# Substitutions in a nanobody against a Sulfurovum 3-hydroxyacyl-ACP dehydratase

Target sequence: MKHLTKGLYTVRVIDESSWEVRLTDETHPIFKAHFESNPLLPAFLQIDILGELLGKNLQKISRSKFKLPILPNDLVLYRVVKKVDSDYSVKIFKDGKVASEIKVVYA

Starting nanobody (VHH): QVQLVESGGGLVQAGGSLRLSCAASGSSLSLYNTGWYRQAPGKQRELVAAILTNGLTGYADSVKGRFTLSRDNAKNTVYLQMNSLKPEDTAVYYCNVKGRDDYWGQGTQVTVSS

Predicted structure:
């Protein structure tokens, strides 16, 4: 997991529950390998990055909805809301619009 | 369970530097995302710097370029190097780890005089 995200993104702190994530360029192996002429960030890596931001291991994905593609060089905002116990609700924004909605249980 | 002890705070003139330390016991810091927070009187506590388990560091805009966070796994310690200090950096600084439970240090006072 962590090897797939190596070099894939950098982070900026917004607040304790929000991070700005900058995706690397299209030369990264993930972008070169996953799509022929239209590279995008796979859903499972969006979730892997989330786990790294939270410092937690994924136990379960209870719901996910992917509305806009996340591309090389994109700047996105991860906004996280802790629900009860280990339940988290996450929205990932691109240009002010929701690109992904993810509900997960972490350990 | 993790215990955290901050040190290195003090009084410094604007433009000066301080290095804060957060020494951990009870578990390895390499297993946790670690953050430095600060709270000035009458203000909300804010996260200013974080280091992820994968080694990535992130900074709030207010400190980016002036503060550098590092981790020494052998000493189980996280450092916050604060350069070009400004009076608005005056606050109590806390280190924090996010595990199953949140762990906080007692805080160390940083006072920057003009």
């Amino acid at each position: 997991m962590k090897h797939l995200t190596k070099g894939l993104y950098t982070v900026r702190v917004i607040d304790e529950s929000s991070w700005e994530v900058r995706l690397t360029d299209e030369t990264h192996p993930i972008f070169k390998a996953h799509f022929e002429s239209n590279p995008l960030l796979p859903a499972f890596l969006q979730i892997d990055i989330l786990g790294e931001l939270l410092g937690k291991n994924l136990q379960k994905i209870s719901r996910s909805k992917f509305k806009l593609p996340i591309l090389p060089n994109d700047l996105v905002l991860y906004r996280v809301v802790k629900k009860v116990d280990s339940d988290y609700s996450v929205k990932i924004f691109k240009d002010g619009k929701v690109a992904s909605e993810i509900k997960v249980v972490y350990a | 369970q993790v215990q955290l002890v901050e040190s290195g705070g003090g009084l410094v003139q604007a433009g000066g530097s301080l290095r804060l330390s957060c020494a951990a016991s009870g578990s390895s810091l390499s297993l946790y995302n670690t953050g430095w927070y600060r709270q000035a009187p009458g203000k909300q506590r804010e996260l200013v710097a974080a280091i992820l388990t994968n080694g990535l560091t992130g900074y709030a805009d207010s400190v980016k370029g002036r503060f550098t966070l590092s981790r020494d796994n052998a000493k189980n310690t996280v450092y916050l190097q604060m350069n070009s200090l400004k009076p608005e950096d005056t606050a109590v600084y806390y280190c924090n780890v996010k595990g199953r439970d949140d762990y906080w240090g007692q805080g160390t006072q940083v006072t920057v005089s003009s």

The target, possibly one domain of a larger protein, was a 3-hydroxyacyl-ACP dehydratase from an unclassified Sulfurovum. The starting binder lay along its Y9–V13 strand, reaching loop residues E16 and K56 and helix residues E52 and L53. Numbering is sequential along each chain.

All structures and binding effects were computed from models, not measured. Each mutant was built on, and compared with, the best design so far, called the reference.

## L56→D + G99→S

Binder L56 in CDR2 packed against target Y9, and the backbone of G99 in CDR3 hydrogen-bonded to target K56. Together, the substitutions may render the binder far less potent than the reference. No reliable pose emerged. A carboxylate may suit an aromatic contact poorly, but neither substitution was isolated.

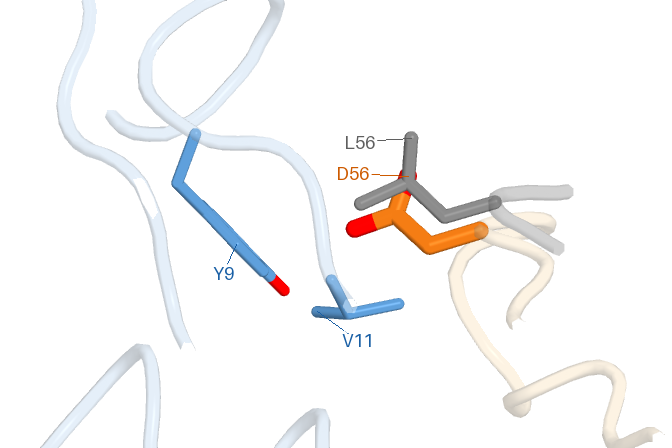
L56→D, laid onto the reference pose near target Y9 and V11, with the old side chain gray, the new one orange and target residues blue. The close-ups each come from a single predicted structure, whose polar contacts are dashed; the text follows the consensus of the predictions, so the two can differ.

## G58→S + G99→N

Binder G58 in CDR2 grazed target V11 and V13, while G99 bonded to target K56. This mutant should bind less avidly than the reference. S58 packed on target R12 and V13 and bonded to the V13 backbone, and N99 kept the K56 bond. However, binder Y59 lost its backbone bond to V13, L47 and D61 lost packing, and D102 approached the like-charged target E16. These shifts may have outweighed the gains.

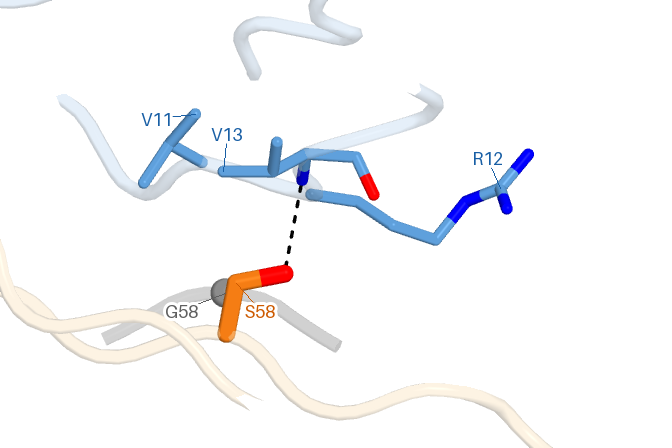
G58→S with target V11, R12 and V13.

## L56→Y

Binder L56 rested on target Y9. Tyrosine here was predicted to reduce binding sharply. The mutant could not be placed reliably, perhaps because the ring was too bulky.

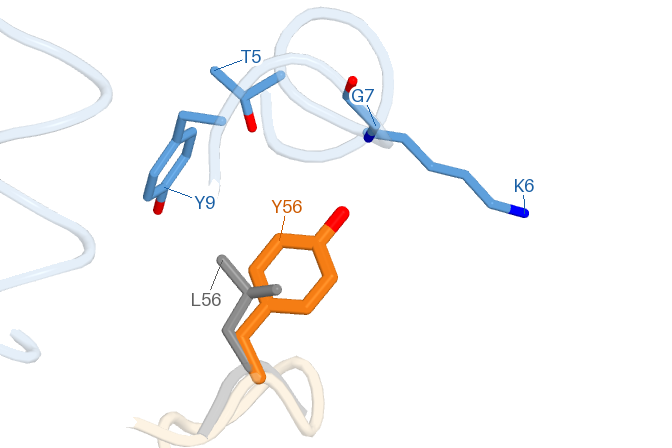
L56→Y, laid onto the reference pose, with target T5, K6, G7 and Y9.

## L52→I

Binder L52 in CDR2 lightly touched target Y9, E52 and L53. The predicted outcome of L52→I was a large loss. The pose became uncertain, suggesting that branching nearer the backbone fitted badly despite the unchanged size.

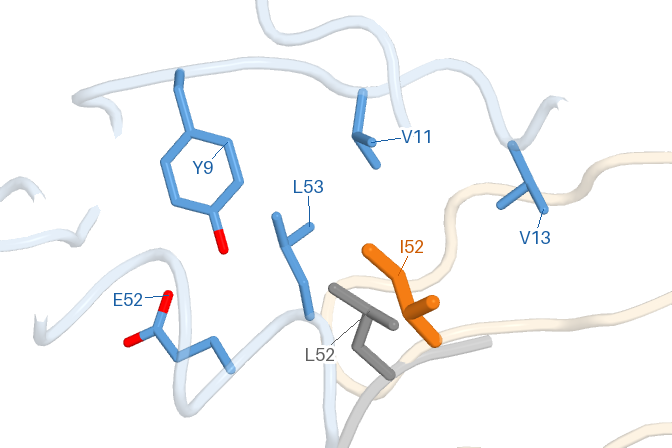
L52→I with target Y9, V11, V13, E52 and L53.

## A50→M

Binder A50 in CDR2 had no lasting target contact. Methionine may render the binder more potent, and this mutant became the reference. M50 packed against target V13 and W19, and binder L52 settled on target E52. The long, flexible side chain probably filled a hydrophobic space beyond alanine's reach.

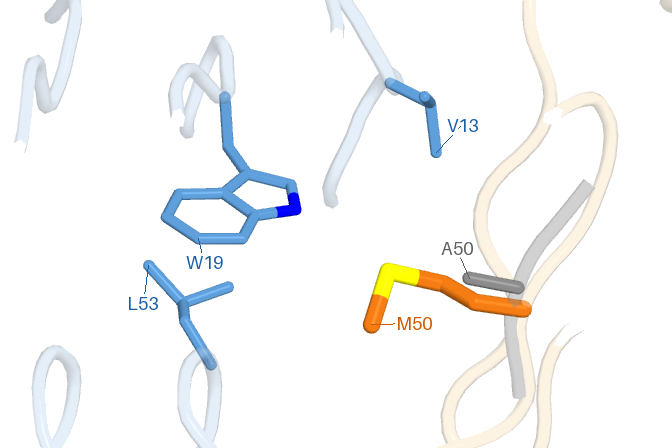
A50→M with target V13, W19 and L53.

## Y59→N

Binder Y59 in CDR2 formed a backbone-to-backbone hydrogen bond with target V13. The Y59→N mutant should bind less avidly than the reference. The bond survived, but binder L47 lost packing on target E16, as did binder L56 on target T10. The ring may have supported the surrounding binder surface.

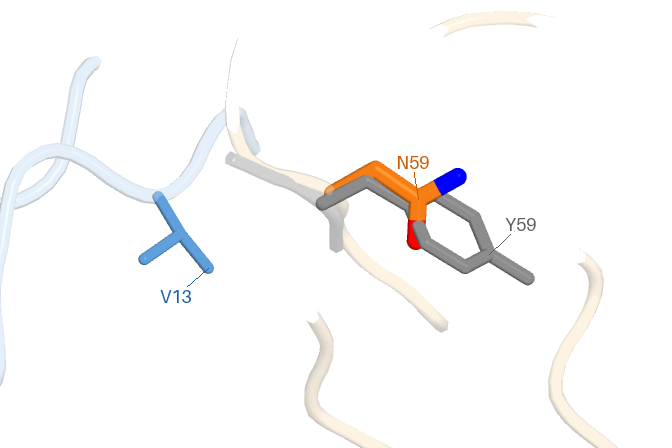
Y59→N with target V13.

## Y59→R

Binder Y59 met target V13 through its main chain. Arginine was predicted to reduce binding. The backbone bond again persisted, so the contacts left the loss unexplained, although both replacements removed an aromatic ring.

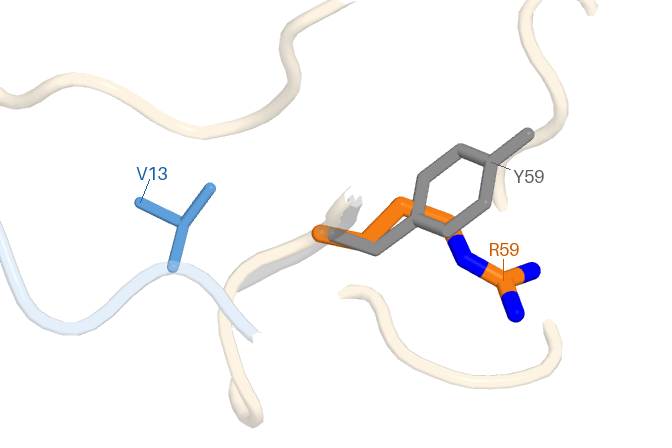
Y59→R with target V13.

## L56→G

Binder L56 now packed across target Y9, T10 and V11. The computed outcome of L56→G was a large loss of binding. Glycine made no stable contact, and binder L47 and L52 lost packing on target E16 and E52, respectively. This stretch of strand apparently needed nonpolar cover.

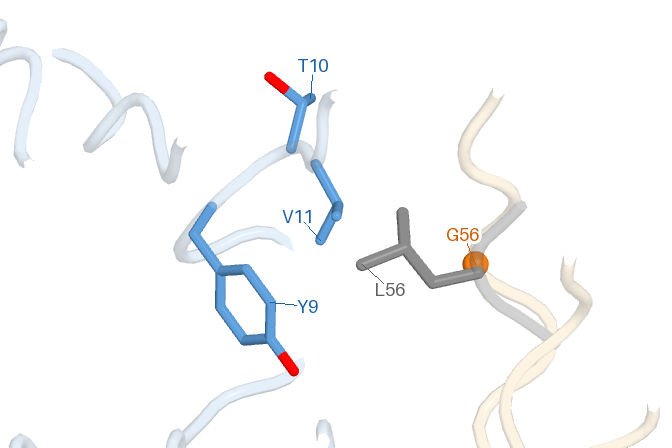
L56→G with target Y9, T10 and V11.

## G99→Y

The backbone of binder G99 bonded to target K56. Tyrosine may render the binder less potent than the reference. The bond remained and no contact explained the loss. CDR3 may favor glycine's conformational freedom here.

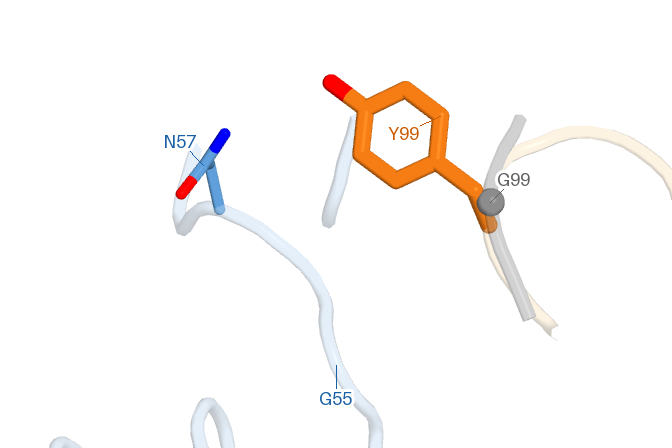
G99→Y with target G55 and N57.

## L56→V

Binder L56 covered target Y9 through V11. The L56→V mutant should bind more avidly, and it became the reference. Valine kept Y9 and V11 but released T10. Binder L52 gained packing on target Y9 and L53, and binder N54 bonded to Y9. A compact hydrophobe probably let CDR2 sit closer while preserving the cover that glycine lacked.

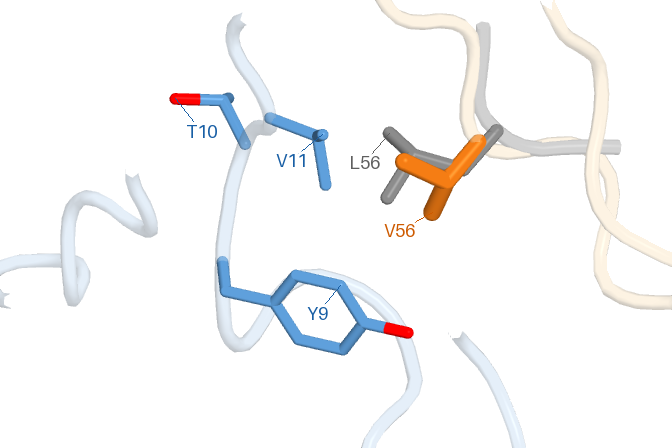
L56→V with target Y9, T10 and V11.

## T34→V

Binder T34 in CDR1 made no regular target contact. Valine was predicted to leave binding about the same and was not kept. It also stayed clear of the target, which likely explains the indifference.

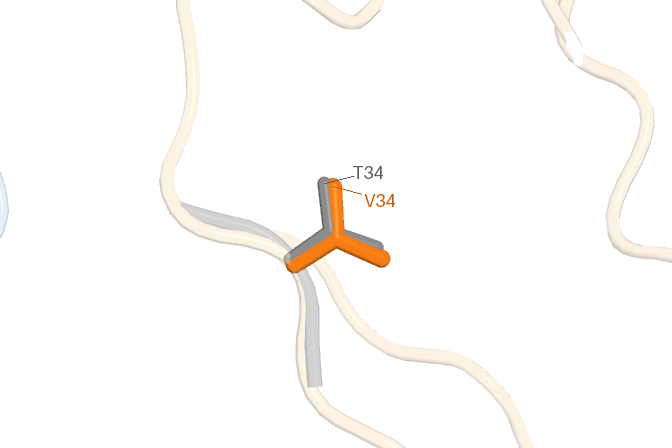
T34→V, with no target residue close enough to draw.

## K98→W

Binder K98 in CDR3 brushed target L54 and G55. The modelled outcome of K98→W was a large loss. Tryptophan bonded to the target L53 backbone and packed on L54, and binder M50 reached target V11, but binder N33 lost packing on target G55. The rigid ring may have crowded the helix end despite its added contacts.

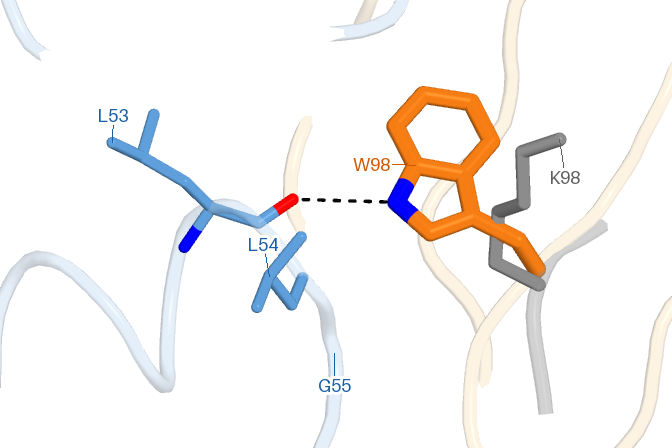
K98→W with target L53, L54 and G55.

## N33→R + T57→P

Binder N33 in CDR1 bonded to the backbones of target E52 and L53 and packed on G55, while T57 in CDR2 skimmed target V11. The pair may render the binder more potent, and both were carried forward.

R33 kept the L53 and G55 contacts but not the E52 bond, and P57 still only skimmed V11. Binder N54 gained packing on target H3 and a bond to T5, and K98 packed on target G55, while L47 left target E16. Arginine may suit the exposed carbonyls at the helix end, and proline may stiffen CDR2, but their contributions were not separated.

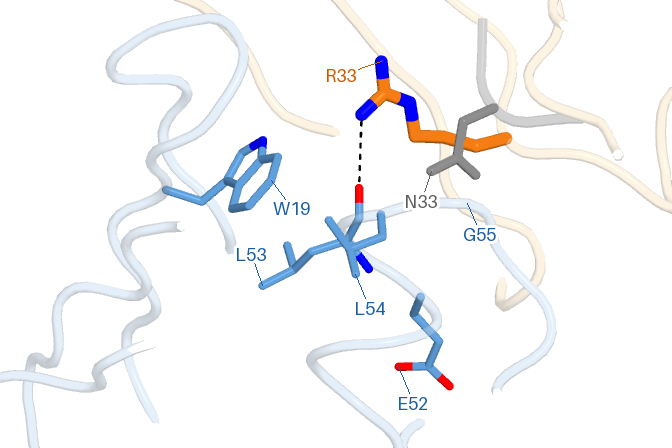
N33→R with target W19, E52, L53, L54 and G55.

## N54→M

Binder N54 in CDR2 packed on target H3 and hydrogen-bonded to T5, Y9 and E52. The N54→M mutant should bind less avidly than the reference. Only the H3 packing remained, probably because methionine could not replace the amide's donor and acceptor.

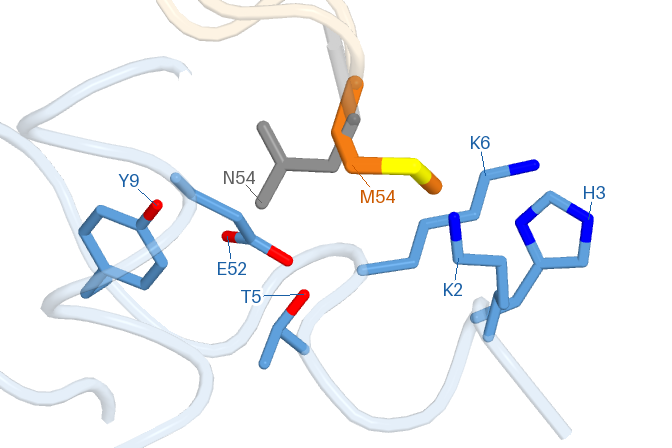
N54→M with target K2, H3, T5, K6, Y9 and E52.

## T53→S

Binder T53 in CDR2 made glancing contact with target H3 and E52. Serine was not expected to alter binding appreciably, and the reference stood. Only the light E52 contact remained, suggesting that the methyl group contributed little.

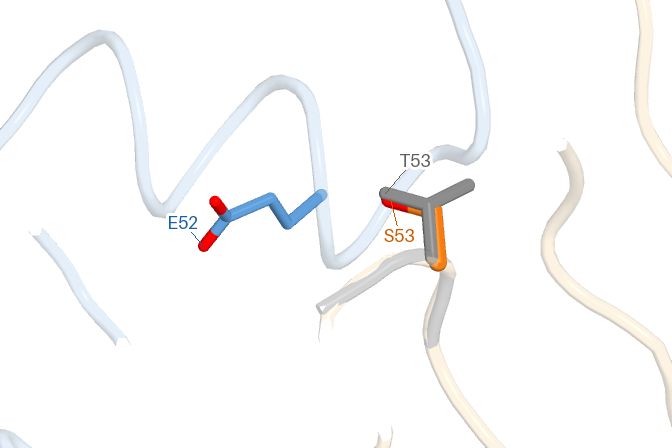
T53→S with target E52.

## G58→N

Binder G58 lay lightly against target V11 and V13. The predicted outcome of G58→N was a large loss, with no dependable pose. Alongside the earlier serine-containing mutant, this suggested little room for a side chain against the strand.

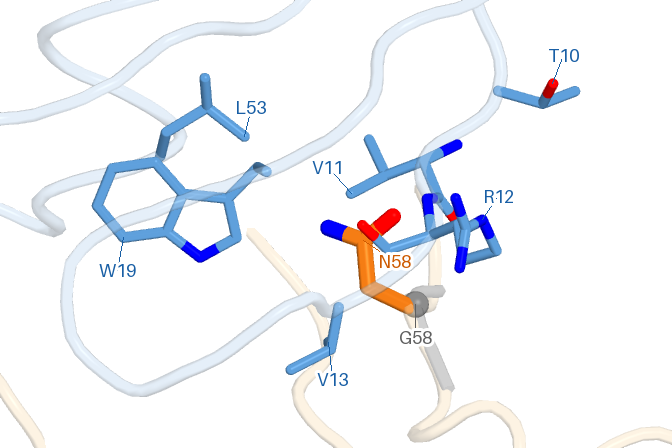
G58→N, laid onto the reference pose, with target T10, V11, R12, V13, W19 and L53.

## M50→E

Binder M50 packed against target V13 and W19. Glutamate may render the binder far less potent. No convincing pose was found. The side chain had similar reach, but burying its charge in this nonpolar patch was probably costly.

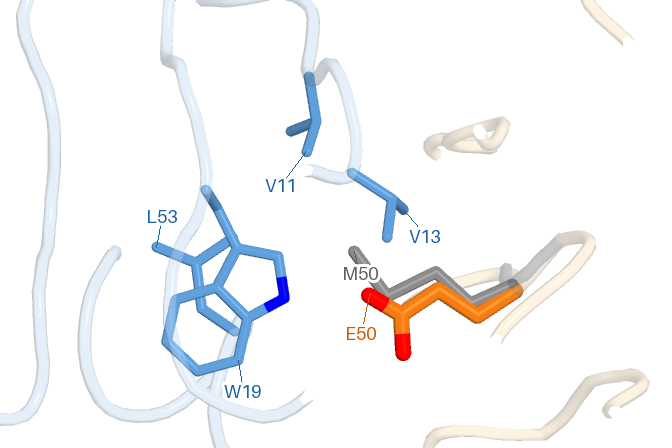
M50→E, laid onto the reference pose, with target V11, V13, W19 and L53.

## K98→R

Binder K98 now packed on target G55. The K98→R mutant should bind about as well as the reference, and it was not kept. Arginine retained G55 and bonded to the target L54 backbone, but approached the positive target K56, while binder N54 lost packing on target H3. These effects may have cancelled.

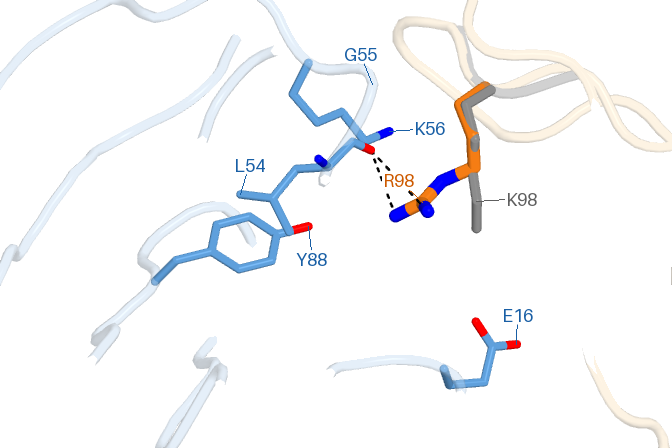
K98→R with target E16, L54, G55, K56 and Y88.

## The final design

The best design carried N33→R + A50→M + L56→V + T57→P. It was predicted to bind far better than the start, with a confidently modelled interface.

Final sequence: QVQLVESGGGLVQAGGSLRLSCAASGSSLSLYRTGWYRQAPGKQRELVAMILTNGVPGYADSVKGRFTLSRDNAKNTVYLQMNSLKPEDTAVYYCNVKGRDDYWGQGTQVTVSS

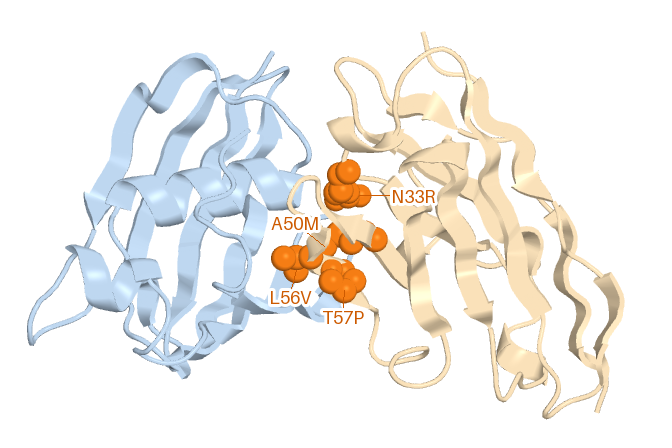
The final complex, with the target pale blue, the binder pale orange and side chains that differ from the start as orange spheres.

## What the target wants

The predictions favored fitted hydrophobic side chains in CDR2: methionine at binder position 50 against target V13 and W19, leucine at 52 against target Y9, E52 and L53, and valine at 56 against target Y9 and V11. Binder N54 supplied an amide for target T5, Y9 and E52, while Y59 paired with the target V13 backbone and fared best as tyrosine.

At the helix end, the models favored binder R33, tested only alongside P57, and accepted lysine or arginine at 98. Salt bridges from binder D61 to target R12 and binder D102 to target K56, and a bond from binder Y37 to target E16, appeared in the final model but were not probed by substitution.

Within the binder, the predictions argued against negative charge at 50, isoleucine at 52, a nonpolar residue at 54, an aromatic ring or glycine at 56, tryptophan at 98, and replacing the glycines at 58 and 99. Conservative substitutions at 34 and 53 made little predicted difference.